# Tuning a minibinder against a Streptomyces DUF4142 protein

The surface this minibinder covers is mostly helical: a patch of aromatic and aliphatic side chains, bordered by polar groups and a loop with exposed backbone. It belongs to our target, a DUF4142 domain-containing protein from Streptomyces.

Target sequence: MREDAEILGVDIPNDAAEEQQQWVRDLENAQGEEFDKLFANVLRASHGKIFATIGEVRAATQNDLIRRHARQANQTVLDHMEVLEDTGLVDASTFQEVEKDVTPK

Starting binder, 71 residues: MPPSDRERVEKYAAMLDILAENPFDDEIIRIPLRRAREKFPNPAEVLRELIRRLNNPRGRRLAREILAEIQ

Predicted complex (target, then binder):
Amino acid sequence: MREDAEILGVDIPNDAAEEQQQWVRDLENAQGEEFDKLFANVLRASHGKIFATIGEVRAATQNDLIRRHARQANQTVLDHMEVLEDTGLVDASTFQEVEKDVTPK
Amino acid sequence: MPPSDRERVEKYAAMLDILAENPFDDEIIRIPLRRAREKFPNPAEVLRELIRRLNNPRGRRLAREILAEIQ
């Protein structure tokens, strides 16, 4: 996903490093079922934000190759989001957090 | 294994497949795999079950490596 974003010319913040550090801290602190929920919710939230970002690239670019790559990347992201949603572990608050983060400022 | 643990392992496998398809470092994928050693009374049994359920070859390879660490 980060590689696809770089090819698409999307300026996704260097979230991978910061997100990885935050993921590591949160997951290492969580226990039992809270670990399972956190795992699912972090994955779902990150995919939702990336989906919206890739959608913005596709909507704005005149480059056909970039649009085709954006479609392919978002197909994978959508499939992953559906799998995560089907686990039953994703909280309603995760959807609300993604909506807030992807709303245009 | 107990039915509740089997359900948790099923969900773990689905999430691990997703994680393994992303371009994260292998060490990120190892976090939930190593956590399985702490969460279940028989970590070797859990890891073998994960290996059976995972579809992504990268995830399965990493699970086998973690299993080897405890055998």

The binder meets this surface with its first two helices. Each variant below is built on the running best, initially the starting design, and compared with it. All structures and outcomes are computed predictions, so real binding may differ.

## M15L and P23G

Problem: If I introduce M15L and P23G, does binding go down?

Solution: Yes, predicted binding drops sharply. Binder Met15, in the first helix, normally nestles against target Phe39, Ala40, Leu84 and Leu89, while binder Pro23 touches target Arg2. The variant cannot be placed reliably, so either the branched leucine or the flexible glycine could be responsible. The starting design stays.

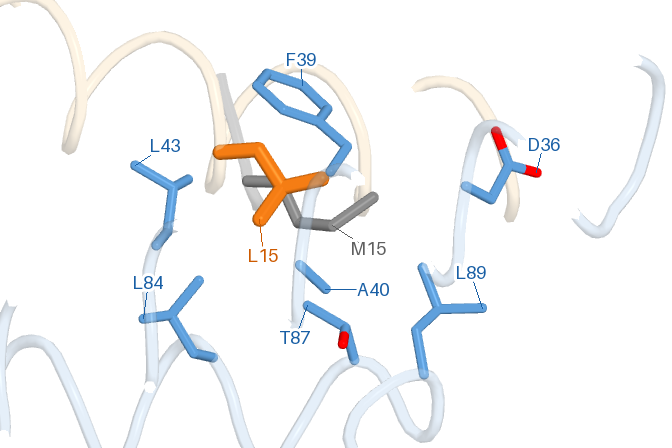
M15L, with the old side chain in gray, the new one in orange and target residues, including Phe39, Ala40 and Leu84, in blue. These views use one predicted model apiece and draw its polar contacts as dashes; the text follows the consensus of the predictions, so the two can differ.

## I28R and R35K

Problem: Do I28R and R35K weaken the interaction between binder and target?

Solution: No, the predicted interaction is essentially unaffected. In the binder's second helix, Arg28 adds a hydrogen bond to target Gln20 and reaches Trp23 and Val24. Binder Lys35 keeps arginine's hydrogen bonds to the target backbone at Glu28 and Ala30 but loses the one at Leu27. Gains and losses may cancel, and neither change is kept.

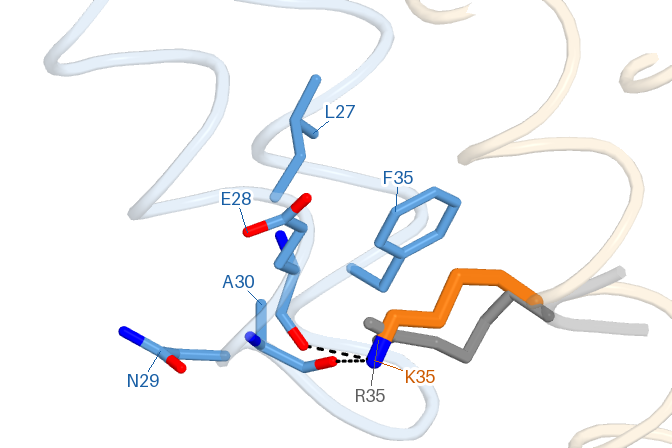
R35K beside target Leu27, Glu28, Ala30 and Phe35.

## I18Y and L19F

Problem: What is the best estimate: do I18Y and L19F strengthen, weaken or preserve binding?

Solution: They weaken it greatly, by this prediction. Binder Ile18 rests on target His80, Val83 and Leu84, and binder Leu19 on target Phe39. With aromatic rings at both positions, no dependable binding arrangement emerges, perhaps because this part of the first helix lacks room for them. Both are discarded.

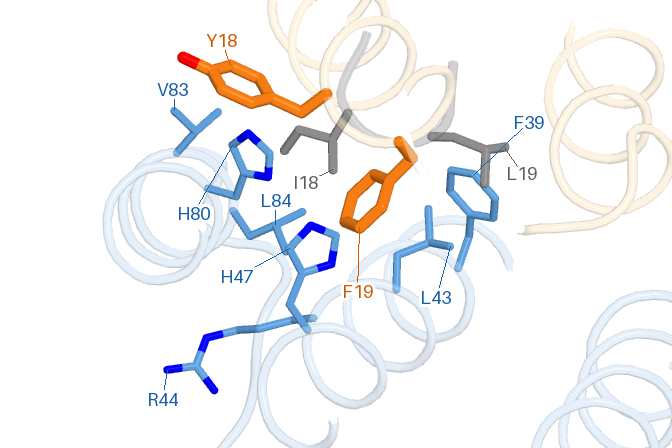
I18Y and L19F near target Phe39, Leu43, His80, Val83 and Leu84.

## I18S and N22L

Problem: Does binding fall if I make I18S and N22L?

Solution: Yes, it is predicted to fall steeply, and the binder's placement becomes uncertain. Serine is probably too small and polar to replace binder Ile18 against target Val83 and Leu84. Binder Asn22, in a loop, only grazes the target, but replacing it could disturb the turn between helices. The starting design remains the running best.

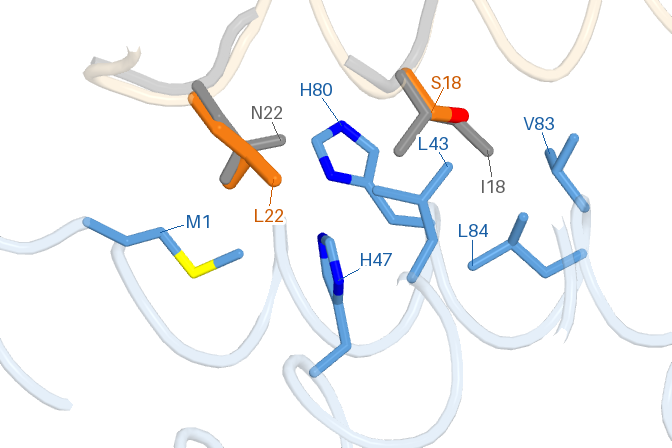
I18S and N22L, laid onto the earlier design's pose, with target Met1, His47, His80, Val83 and Leu84.

## D25F and K39L

Problem: Do D25F and K39L loosen the binder's hold on the target?

Solution: No, the modelled interaction tightens greatly, making this the running best. Binder Leu39 lies against target Phe35, giving up lysine's salt bridge to Asp36 and hydrogen bond to the Gly32 backbone. Binder position 25 has no consistent contact before or after, although nearby Ile28 now reaches target Phe39. These contacts do not readily explain so large a gain.

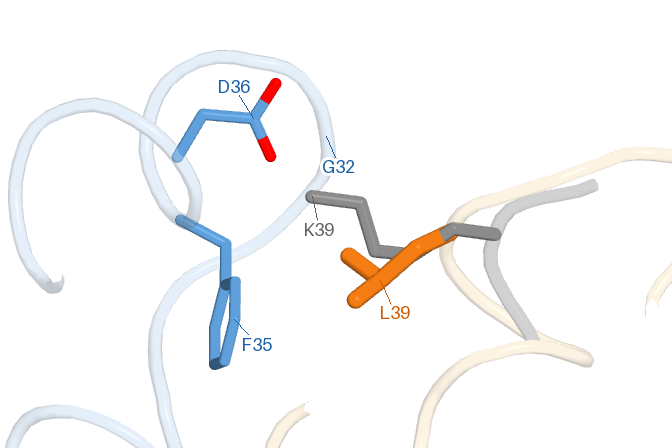
K39L beside target Gly32, Phe35 and Asp36.

## I31D

Problem: Is I31D likely to strengthen, weaken or preserve binding?

Solution: It is expected to weaken binding severely. Binder Ile31, in the second helix, covers target Val24, Leu27 and Phe35, whereas aspartate touches only Phe35. The likely cost is lost hydrophobic packing, plus a charge placed where it is hard to keep hydrated. Isoleucine stays.

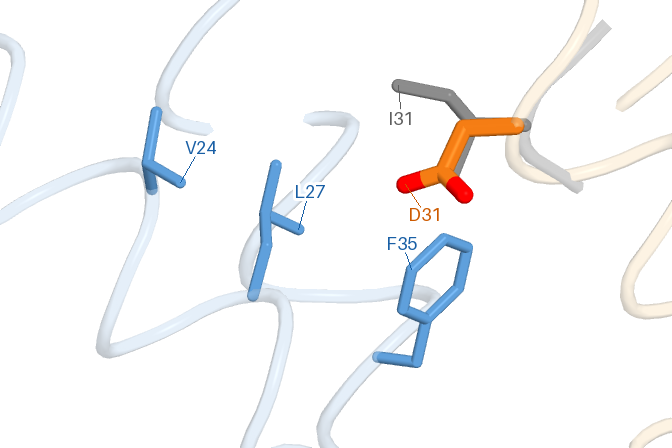
I31D facing target Val24, Leu27 and Phe35.

## F25W and L39R

Problem: If I introduce F25W and L39R, does binding go down?

Solution: No, predicted binding goes up. Where phenylalanine found no lasting partner, binder Trp25 settles against target Trp23, Leu43 and His47. Binder Arg39 trades leucine's contact with target Phe35 for a salt bridge to Asp36 and a hydrogen bond to the Gly32 backbone. The larger ring and the restored charge could each help, and both join the running best.

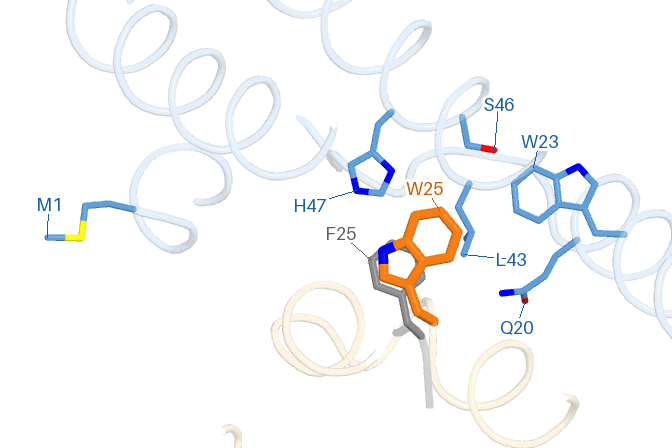
F25W among target Trp23, Leu43, Ser46 and His47.

## M15Y and F24E

Problem: Do M15Y and F24E weaken the interaction?

Solution: Yes, the predicted interaction is far weaker, with no trustworthy placement for the binder. Tyrosine may be too bulky for binder Met15's site among target Phe39, Ala40, Leu84 and Thr87. Glutamate, meanwhile, puts a charge where binder Phe24 leaned on target Gln20. Their effects cannot be separated, and neither is kept.

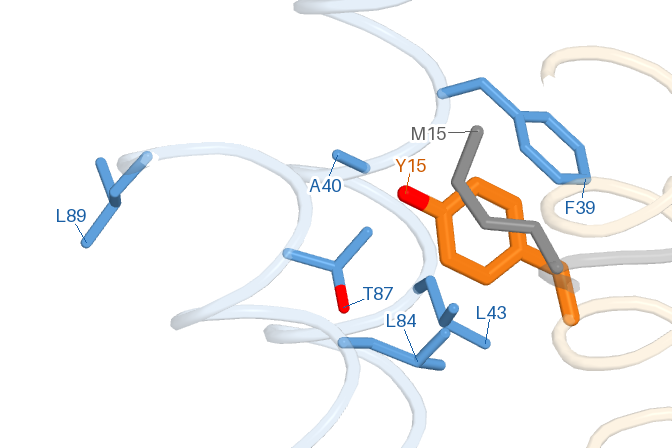
M15Y with target Phe39, Ala40, Leu84 and Thr87.

## L19A

Problem: What should we expect from L19A: stronger, weaker or unchanged binding?

Solution: Stronger, by this prediction. Binder Leu19 touched target Phe39 and Leu43, and alanine keeps only Leu43. However, binder Met15 gains target Leu89, and binder Trp25 exchanges target His47 for Val42 and Ser46. A smaller side chain may let its neighbors seat better. L19A is carried forward.

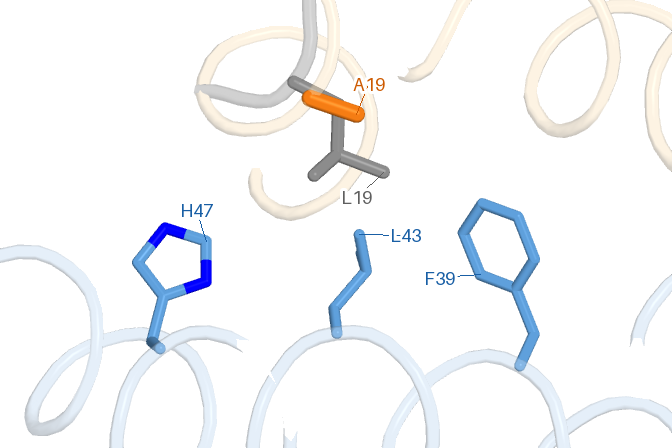
L19A near target Phe39, Leu43 and His47.

## E27Q

Problem: If I make E27Q, does binding drop?

Solution: Yes, predicted binding drops. Binder Glu27 only brushes target Gln20, while glutamine hydrogen-bonds to target Gln21 and touches Val24. Elsewhere, binder Ala19, Glu21 and Phe24 lose their respective contacts with target Leu43, His80 and Trp23. The local gain seems to come at the expense of the wider fit, so Glu27 stays.

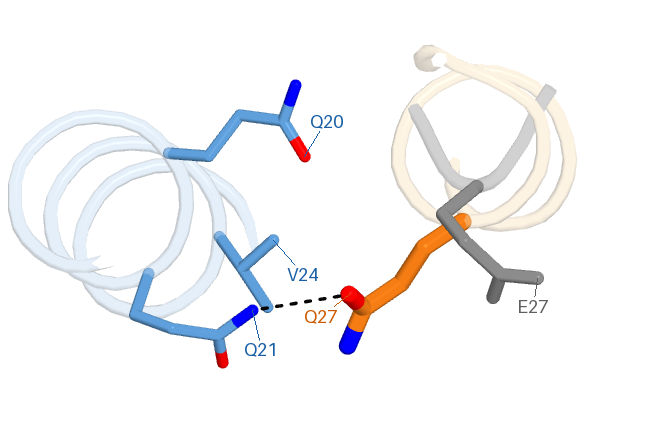
E27Q beside target Gln20, Gln21 and Val24.

## E21D and R39Q

Problem: Is the interaction weaker with E21D and R39Q?

Solution: Yes, the computed interaction weakens. Binder Asp21, shorter than glutamate, loses the hydrogen bond to target His80. The binder's neutral Gln39 loses both the salt bridge to target Asp36 and the hydrogen bond to the Gly32 backbone. Reach and charge may both matter, and the running best keeps Glu21 and Arg39.

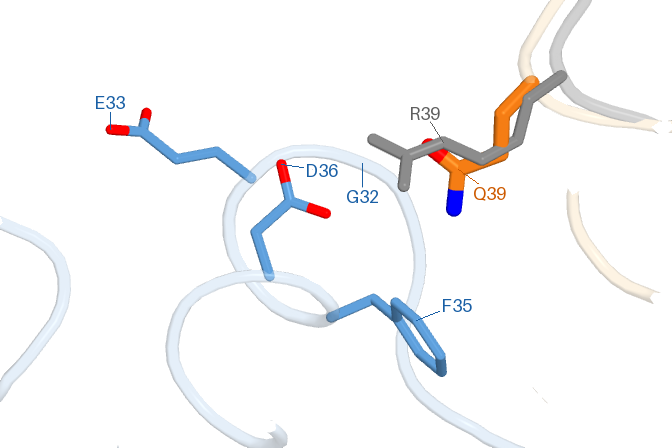
R39Q near target Gly32, Phe35 and Asp36.

## I28R

Problem: On its own, does I28R strengthen, weaken or preserve binding?

Solution: It weakens predicted binding and is not kept. Binder Ile28 now spans target Gln20, Trp23, Val24, Leu27 and Phe39, whereas arginine merely skims Gln21 and Val24. The same change was tolerated alongside R35K in the starting design, where isoleucine touched only target Gln20 and presumably had less to lose.

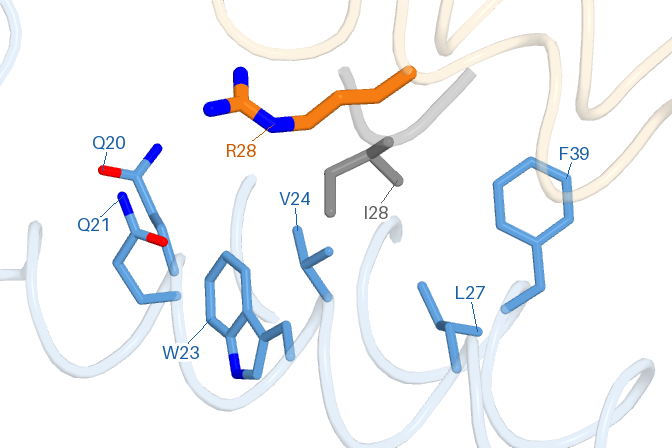
I28R with target Gln20, Trp23, Val24, Leu27 and Phe39.

## M15N and E27H

Problem: Suppose I introduce M15N and E27H: does binding go down?

Solution: Yes, it is predicted to plunge. Binder Asn15 touches only target Leu43, abandoning methionine's contacts with Phe39, Ala40, Leu84, Thr87 and Leu89. Binder His27 gains a hydrogen bond to target Glu28. A short polar side chain in a hydrophobic site is the likelier problem, though the pair does not isolate it. Both are set aside.

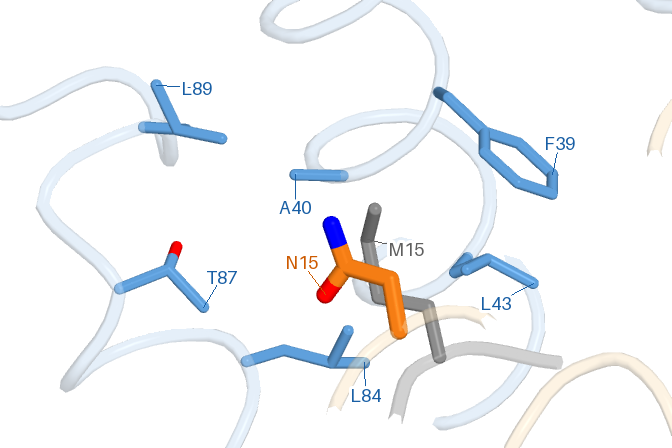
M15N among target Phe39, Leu43, Leu84 and Leu89.

## M15L and E21S

Problem: Do M15L and E21S weaken the binder's grip?

Solution: Yes, the modelled grip is much weaker. Binder Leu15 contacts target Phe39 and Leu43 but misses Ala40, Leu84, Thr87 and Leu89, suggesting that hydrophobicity cannot substitute for methionine's reach. Binder Ser21 also loses the hydrogen bond to target His80, so the blame may be shared. The running best is unchanged.

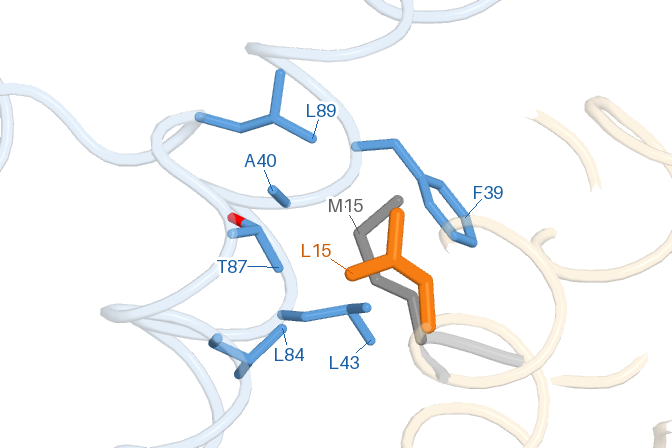
M15L facing target Phe39, Leu43, Leu84 and Thr87.

## M15F

Problem: What is the best estimate for M15F: does it strengthen, weaken or preserve binding?

Solution: It weakens binding greatly, by this prediction. Binder Phe15 keeps all of methionine's partners and adds target Leu43, so its own contacts do not explain the result. The rigid ring may displace its neighbors: binder Lys11 loses its hydrogen bond to the target's Thr87 backbone, and binder Ala19 and Phe24 leave target Leu43 and Trp23. Methionine stays.

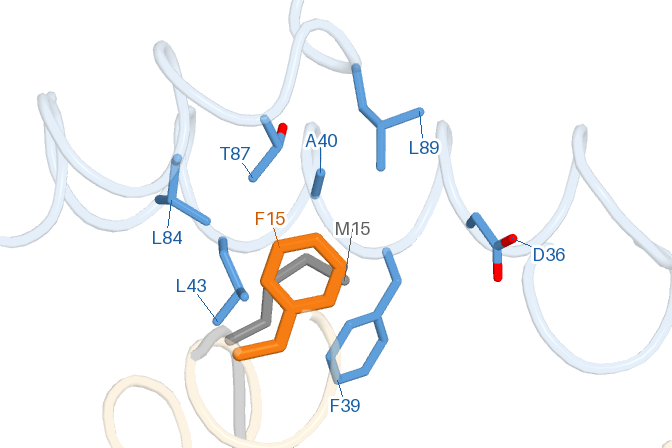
M15F with target Phe39, Ala40, Leu43, Leu84, Thr87 and Leu89.

## P23S and I28E

Problem: If I combine P23S and I28E, does binding fall?

Solution: Yes, predicted binding falls a long way. Binder position 23 has no stable target contact as proline or serine. Binder Glu28 retains only target Val24 from isoleucine's broad footprint, and binder Arg8 loses its salt bridge to target Asp36. A carboxylate probably suits this largely nonpolar patch poorly, though losing proline may also matter. Neither is carried forward.

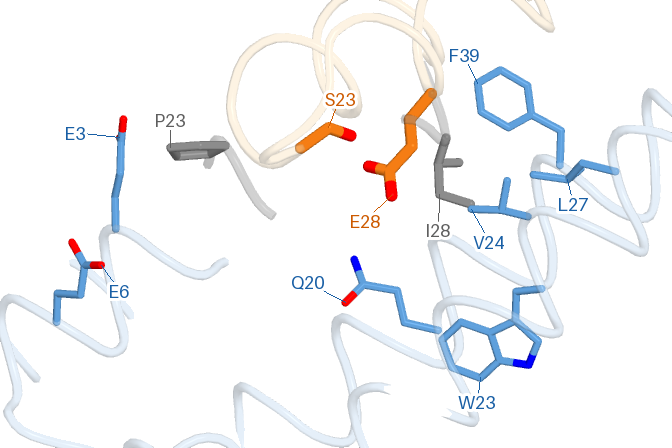
I28E and P23S with target Gln20, Trp23, Val24, Leu27 and Phe39.

## Y12I

Problem: Does Y12I weaken the interaction between binder and target?

Solution: Yes, the predicted interaction weakens drastically. Binder Tyr12, in the first helix, hydrogen-bonds to target Asp36 and lies against Phe39. Isoleucine has no polar side-chain group and makes no lasting contact, and binder Arg8's salt bridge to target Asp36 disappears too. Losing hold of that aspartate is a plausible cause. Tyrosine stays.

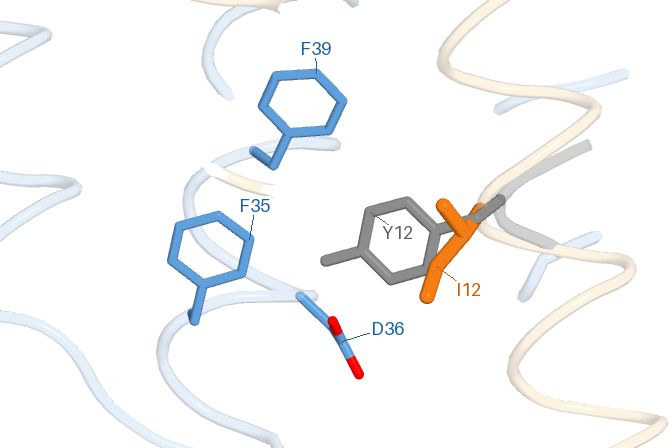
Y12I beside target Phe35, Asp36 and Phe39.

## Y12N and E27A

Problem: Would Y12N with E27A strengthen, weaken or preserve binding?

Solution: The pair roughly preserves it, by this prediction. Binder Asn12 loses tyrosine's packing but keeps the hydrogen bond to target Asp36, while binder Ala27 replaces a side chain that was hardly engaged. Set beside Y12I, this suggests the hydrogen bond matters more than the ring. With no clear gain, the running best stands.

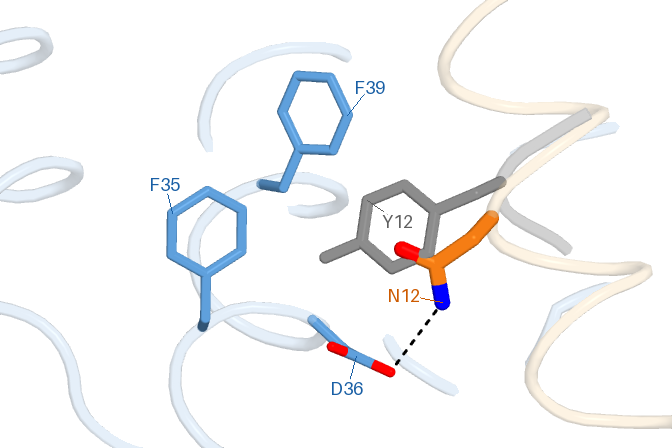
Y12N near target Phe35, Asp36 and Phe39.

## Y12I and I28H

Problem: If I introduce Y12I and I28H, does binding go down?

Solution: Yes, computed binding drops sharply. Binder Ile12 again lacks the hydrogen bond to target Asp36. Binder His28 keeps target Gln20, Trp23 and Leu27 but loses Val24 and Phe39. Since Y12I alone is already very costly, histidine's share is unclear. Neither is kept.

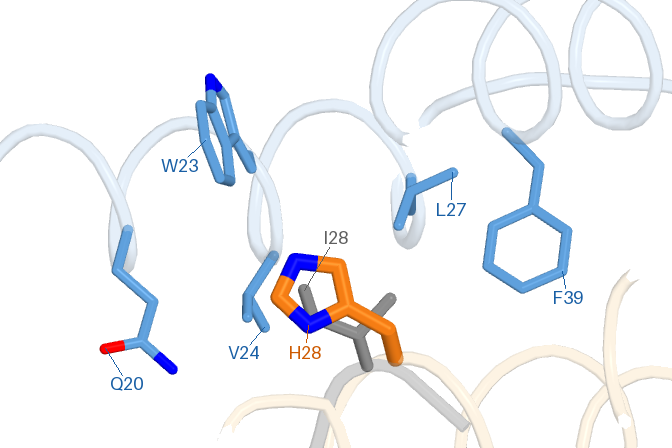
I28H among target Gln20, Trp23, Val24, Leu27 and Phe39.

## The design with L19A, D25W and K39R

The overall best differs from the start by L19A, D25W and K39R. It is predicted to bind far better, and its interface is modelled with confidence.

Final sequence: MPPSDRERVEKYAAMLDIAAENPFWDEIIRIPLRRARERFPNPAEVLRELIRRLNNPRGRRLAREILAEIQ

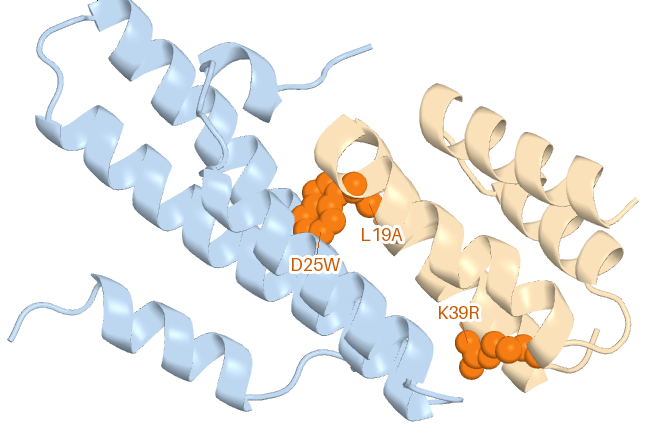
The whole final complex, with the target in pale blue, the binder in pale orange and the L19A, D25W and K39R side chains as orange spheres.

## What this target wants from a binder

The predictions favor a closely fitted hydrophobic center. On the binder's first helix, that means a long, flexible Met15 reaching from target Phe39 to Leu84 and Leu89, Ile18 against target Val83 and Leu84, and a small Ala19. On the second helix, Ile28 and Ile31 cover the patch around target Val24 and Leu27, while the binder's aromatic Phe24 and Trp25 meet target Trp23. Single changes support the choices at binder positions 15, 19, 28 and 31; the evidence at 18, 24 and 25 comes only from pairs.

Around that center, they favor polar side chains that reach their partners. Binder position 12 appears to need a hydrogen bond to target Asp36, from tyrosine or asparagine. Binder Arg8 and Arg39 pair with the same aspartate, binder Arg35 holds the target backbone at Leu27 and Ala30, and binder Glu21 reaches target His80, though none of these is tested alone.

The predictions argue against replacing binder Met15, putting charge at a well-packed position 28 or 31, placing isoleucine at 12, or adding rings at 18 and 19 together. A new contact seems worth having only when the rest of the interface stays seated.